Target, a VOC domain-containing protein: MRFTVDRLDHIVLTVRDRIVSASWYQRVLGMDIEEYGRNNRVALSFGGQKINLRPENAEGWETAEGASAGTSDLCFTTAIPSADVIRHLEACGVAVIEGPVARLGALGPITSVYCRDPDGNLIELASYKG

Starting nanobody, numbered sequentially along the chain: EVQLLESGGGEVQPGGSLRLSCAASGFSIVLKAMSWYRQAPGKQREWVSIIFPDGFTNYAESVKGRFTISRDNAKNTLYLQMSSLRAEDTAVYYCARLVNFDTLDRGRAEAYWGQGTLVTVKP

Predicted structure:
Amino acid sequence: MRFTVDRLDHIVLTVRDRIVSASWYQRVLGMDIEEYGRNNRVALSFGGQKINLRPENAEGWETAEGASAGTSDLCFTTAIPSADVIRHLEACGVAVIEGPVARLGALGPITSVYCRDPDGNLIELASYKG
Amino acid sequence: EVQLLESGGGEVQPGGSLRLSCAASGFSIVLKAMSWYRQAPGKQREWVSIIFPDGFTNYAESVKGRFTISRDNAKNTLYLQMSSLRAEDTAVYYCARLVNFDTLDRGRAEAYWGQGTLVTVKP
């Protein structure tokens, strides 16, 4: 039997303020906020996946050795056309850094729009062509 | 047990000011989008303002520049500072905890509602 993994289940995102980040991802990217477990941890769920929000100075929560806020570069896919993504970001008061631009995603060509989250993480919003 | 209790309504002269409060109980407002709506006699309930936990605020065009929404998480309380009040601002003002953002610009928002507080701007 060949050992393999299937897909990314979740990540831990280091944030300066879990309340600010949770609200931003829900408001701007349409994710759902979940409170769970010990110490009132906060997670974001979307598309059968999850992001756990770890405060930058959290105690008793093991994470990446070089973790700090603003060090992530993430791509999310959407069925929303890139022109509508741009209009939505503008309505949310979120600056478009770049796009629409052609890129290559895991499943083929995508059109991408970029912005930044509250900690300065790079956020790519990608649309696959049908 | 989710409850929202508005206060601070009353009678005021044109050009005057009022501050509305909404005390929340049975839940924490910290992670909730909170909003004000109003309903004038004979009209549909209309959206007034929203505040998100990340600090983003937005206002109906009719109140922009005159009303300020704010929150105090420690007191679990939402506020609406109203200034330069006009006769058309006369309405019952409702505090709301929104369940779904997609319906903000419609009178059918899924929300927990308070009982309302009456604001009357005298002629």

All structures and effects described here are computed predictions, plausible but not verified by measurement.

## Mutant 1: F52T

With F52T in the binder's CDR2, predicted affinity rises. Threonine rests against target R27, as phenylalanine does, while binder D54 gains contact with target W24 and binder F101 with R27. The smaller side chain may let the surrounding loops settle closer to the target helix. This mutant becomes the incumbent, the best design so far and the basis for the next mutation.

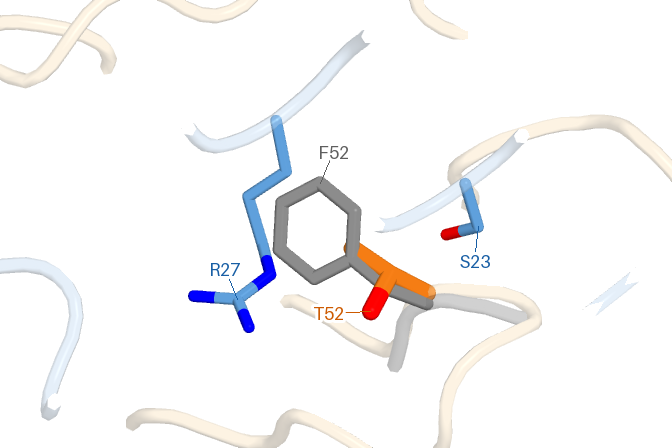
F52T beside target S23 and R27, with the old side chain in gray, the new one in orange and target residues in blue. Here and below, any dashes link polar atoms that lie close in one sampled model; the discussion ignores those that don't recur across predictions.

## Mutant 2: V30I and T103S

Pairing V30I in CDR1 with T103S in CDR3 is predicted to weaken binding. Binder V30 sits against target I19, which the longer isoleucine only grazes. Serine lacks threonine's methyl group and loses its light contact with target H88, A91 and C92. Either loss could be responsible, and neither mutation is kept.

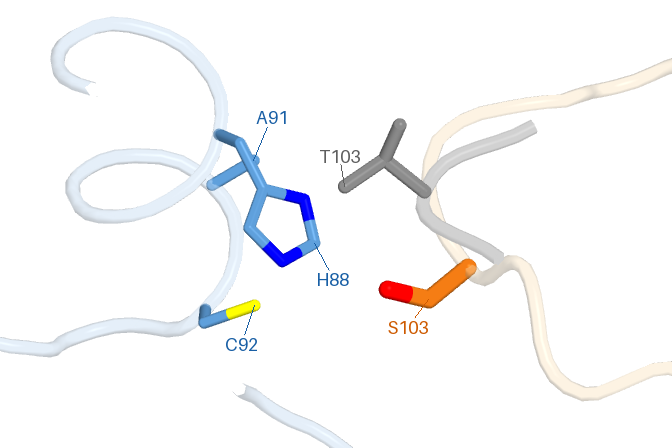
T103S near target H88, A91 and C92.

## Mutant 3: N100S

N100S in CDR3 leaves predicted affinity essentially unchanged. Neither asparagine nor serine touches the target consistently, so exchanging these small polar side chains probably matters little to the interface. The incumbent keeps N100.

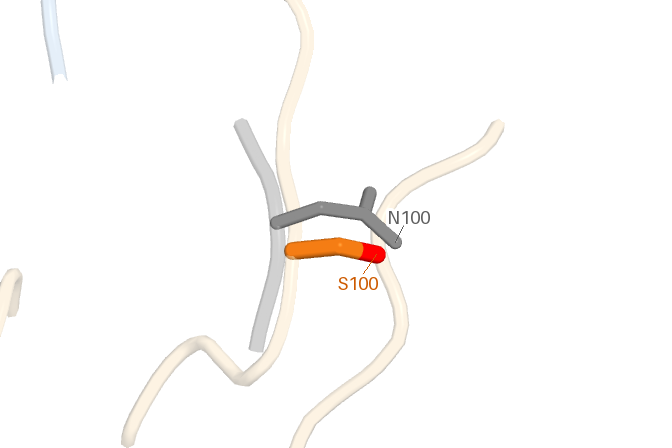
N100S, with no target residue close enough to be drawn.

## Mutant 4: S28T and I29F

The CDR1 pair S28T and I29F is computed to be favorable. Where serine has no lasting contact, T28 lies against target E35 and hydrogen-bonds to it. Position 29 stays off the target before and after. Elsewhere, binder L31 trades target I33 for V42, the backbone of binder V99 hydrogen-bonds to target Q26, and binder T103 settles against target A91.

Threonine's branched side chain may hold its hydroxyl toward the glutamate, but F29 could also help by reshaping the loop, so the credit cannot be divided. Both mutations enter the incumbent.

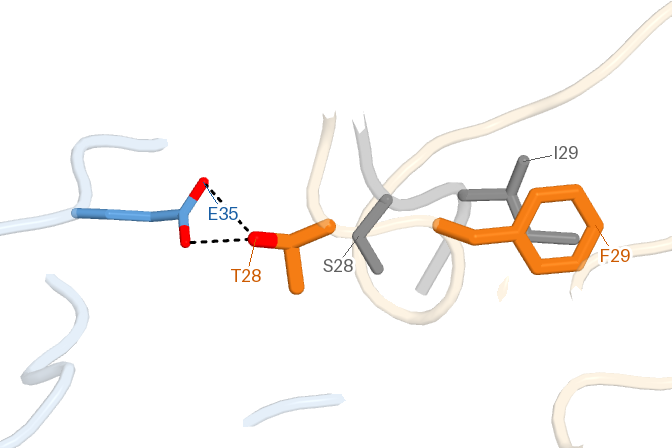
S28T and I29F with target E35.

## Mutant 5: P53T

Predicted affinity falls sharply with P53T in CDR2. The incumbent's proline lies against target S23, whereas the mutant cannot be placed reliably on the target. Proline restricts the backbone, so it may hold the turn that presents neighboring binder D54. The incumbent stands.

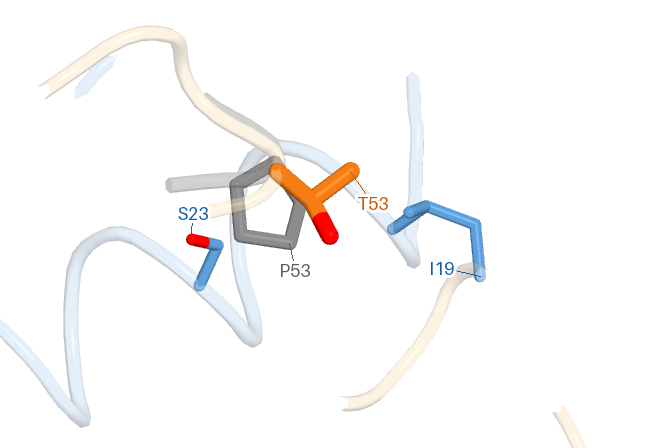
P53T near target I19 and S23.

## Mutant 6: P53T and N58D

Combining P53T with N58D, also in CDR2, has a strongly negative predicted effect. Here T53 touches target I19 and makes a backbone hydrogen bond to target S23, but binder V99 loses its bond to target Q26 and binder L104 leaves target A91. Position 58 has no persistent contact as either residue. Since P53T alone also fares badly, losing proline is the likelier cause, and N58D does not rescue it. Both are dropped.

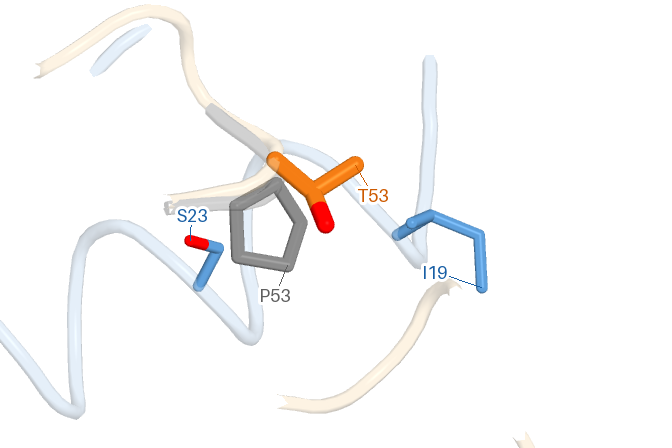
P53T in the double mutant, with target I19 and S23.

## Mutant 7: P53N

P53N is predicted to weaken binding greatly. The proline that meets target S23 is gone, and no dependable bound arrangement emerges from which to read new contacts. Asparagine often suits turns, yet it fails like threonine, suggesting that the ring's rigidity or nonpolar surface matters. P53 stays.

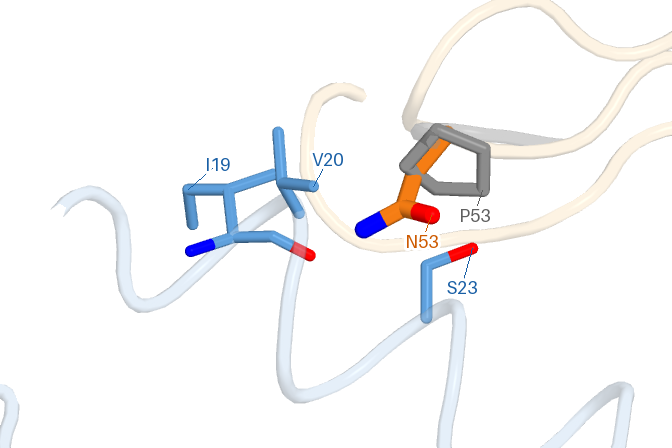
P53N laid onto the incumbent's pose, near target I19, V20 and S23.

## Mutant 8: T52F

T52F, which restores the starting residue, is computed to be highly unfavorable. Either side chain reaches target R27, so the differences lie elsewhere. Binder D54 exchanges its packing against target W24 for a hydrogen bond to that residue's backbone. In CDR3, V99 loses its bond to target Q26 and T103 parts from target A91. As mutant 1 also suggests, a bulky ring here seems to keep the other contacts from seating well. T52 is retained.

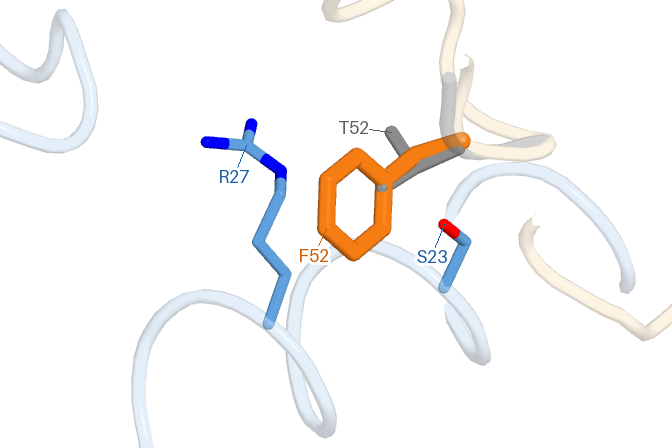
T52F beside target S23 and R27.

## Mutant 9: R106Y

The predicted effect of R106Y in CDR3 is positive. Neither residue makes sustained contact with the target, so the contacts do not explain the gain. Removing a positive charge or altering the loop's shape might contribute. Y106 joins the incumbent.

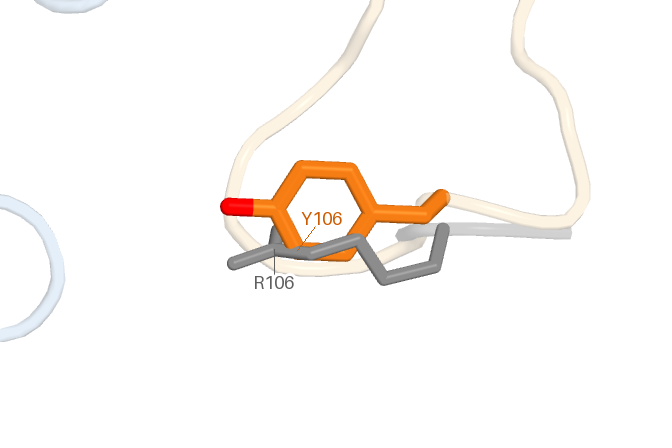
R106Y, with no target residue within drawing range.

## Mutant 10: T103I

T103I in CDR3 is computed to be about neutral. Threonine touches target A91 and C92; isoleucine keeps C92 and exchanges A91 for target R27 and H88. The larger, more hydrophobic side chain appears to shift the contact without improving it. The incumbent keeps T103.

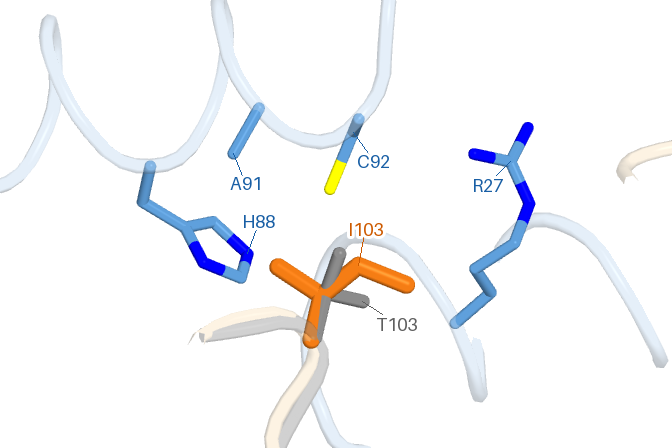
T103I among target R27, H88, A91 and C92.

## Mutant 11: D54N and V99A

With D54N in CDR2 and V99A in CDR3, predicted affinity falls steeply. In the incumbent, D54 nestles against target V20, S23 and W24, hydrogen-bonds to S23 through backbone and side chain, and forms a salt bridge with target R27. Binder V99 bonds to target Q26 through its backbone.

The mutant has no trustworthy placement. Neutral asparagine cannot form the salt bridge, while alanine could in principle keep a backbone bond. That makes D54N the stronger suspect, though it is not tested alone. Neither mutation is kept.

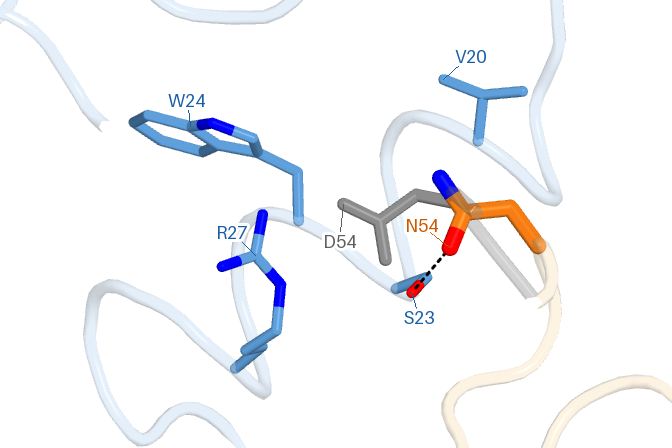
D54N with target V20, S23, W24 and R27.

## Mutant 12: T52W and D54I

Together, T52W and D54I in CDR2 are predicted to weaken binding severely. Both original residues contact target R27, and the mutant's position on the target is too uncertain to interpret. Isoleucine removes the charge and side-chain hydrogen bonding at 54, while tryptophan adds bulk where phenylalanine is already disfavored. Either could account for the result, and the incumbent is unchanged.

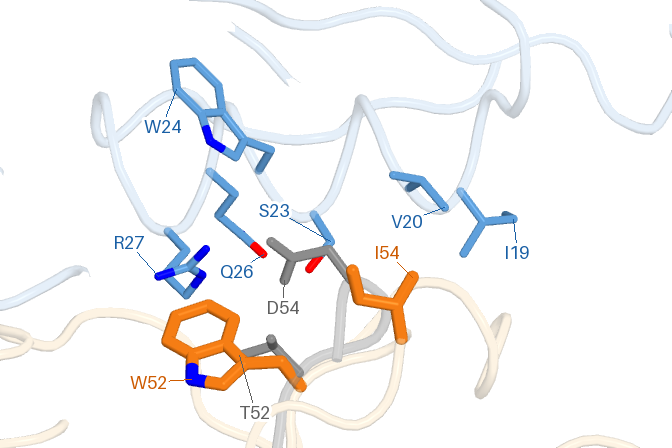
T52W and D54I near target I19, V20, S23, W24, Q26 and R27.

## Mutant 13: L31H

L31H in CDR1 has a large negative predicted effect. Leucine fits against target I19, E35 and V42. Histidine keeps I19 and E35 and adds a hydrogen bond to E35, but loses V42, while binder F101 loses target Q26. The new polar bond apparently cannot make up for poorer hydrophobic packing. L31 stays.

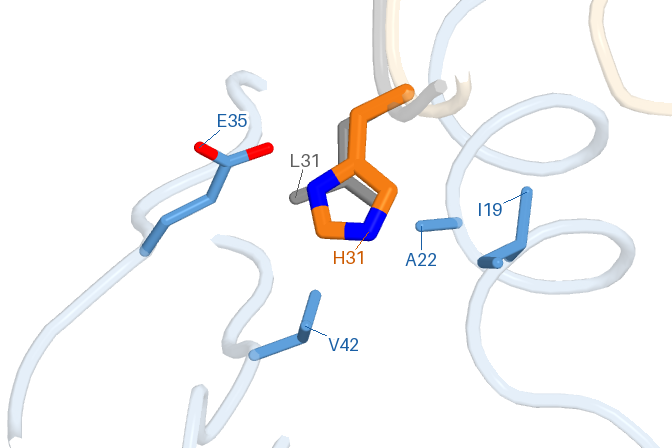
L31H among target I19, A22, E35 and V42.

## Mutant 14: L31V

Predicted affinity falls a long way with L31V. Valine still touches target I19 but no longer reaches E35 or V42. Taken with histidine, this suggests that the patch needs both leucine's length and its nonpolar character. The mutation is discarded.

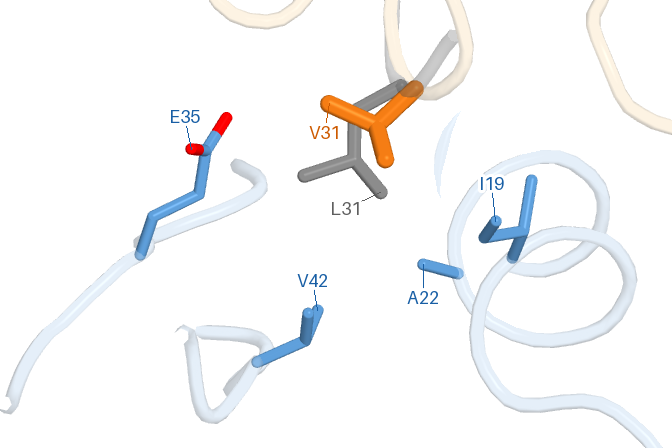
L31V with target I19, A22, E35 and V42.

## Mutant 15: F56A and T103Q

F56A in CDR2 with T103Q in CDR3 is computed to be very unfavorable. The phenylalanine ring covers target R27 and C92, and alanine holds neither. Glutamine at 103 keeps C92 and exchanges target A91 for R27. Binder T52 also loses R27, and binder D54 loses both its backbone bond to target S23 and its contact with target W24. The ring may brace CDR2 as a whole, although its removal is not separated from T103Q. Neither is carried forward.

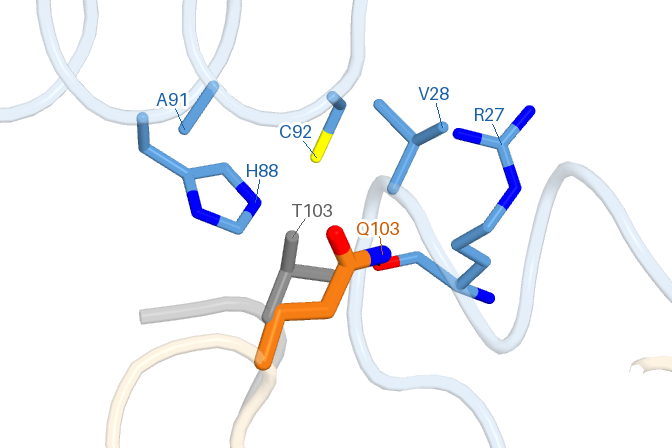
T103Q near target R27, V28, H88, A91 and C92.

## The final design

The best design carries S28T, I29F, F52T and R106Y, and its predicted affinity is far above that of the start. Its interface is modelled with confidence.

Final sequence: EVQLLESGGGEVQPGGSLRLSCAASGFTFVLKAMSWYRQAPGKQREWVSIITPDGFTNYAESVKGRFTISRDNAKNTLYLQMSSLRAEDTAVYYCARLVNFDTLDYGRAEAYWGQGTLVTVKP

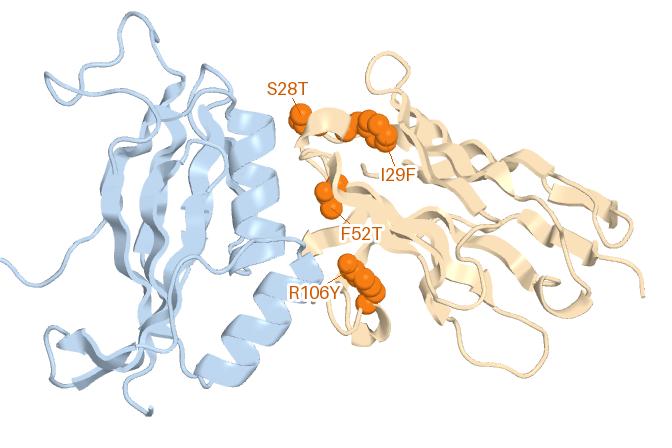
The whole final complex, with the target in pale blue, the binder in pale orange and side chains that differ from the start as orange spheres.

## What this target wants

The predictions favor a CDR2 fitted closely to the target helix from V20 to R27. That means a compact threonine at binder position 52, proline at 53, aspartate at 54 to engage target S23 and R27, and phenylalanine at 56 against target R27 and C92. Support for the last two comes from contacts and double mutants only.

In CDR1, they favor valine at 30 against target I19, leucine at 31 spanning target I19, E35 and V42, and a threonine hydroxyl at 28 for E35, introduced together with F29. In CDR3, the V99 backbone and F101 meet target Q26, while T103 and L104 cover the area around target A91 and C92. Serine at binder position 100 and isoleucine at 103 are tolerated, and tyrosine is preferred to arginine at 106 without an evident contact.

The predictions argue against bulky aromatics at 52, replacing P53, shortening L31 or making it polar, and probably against removing the charge of D54 or the ring of F56.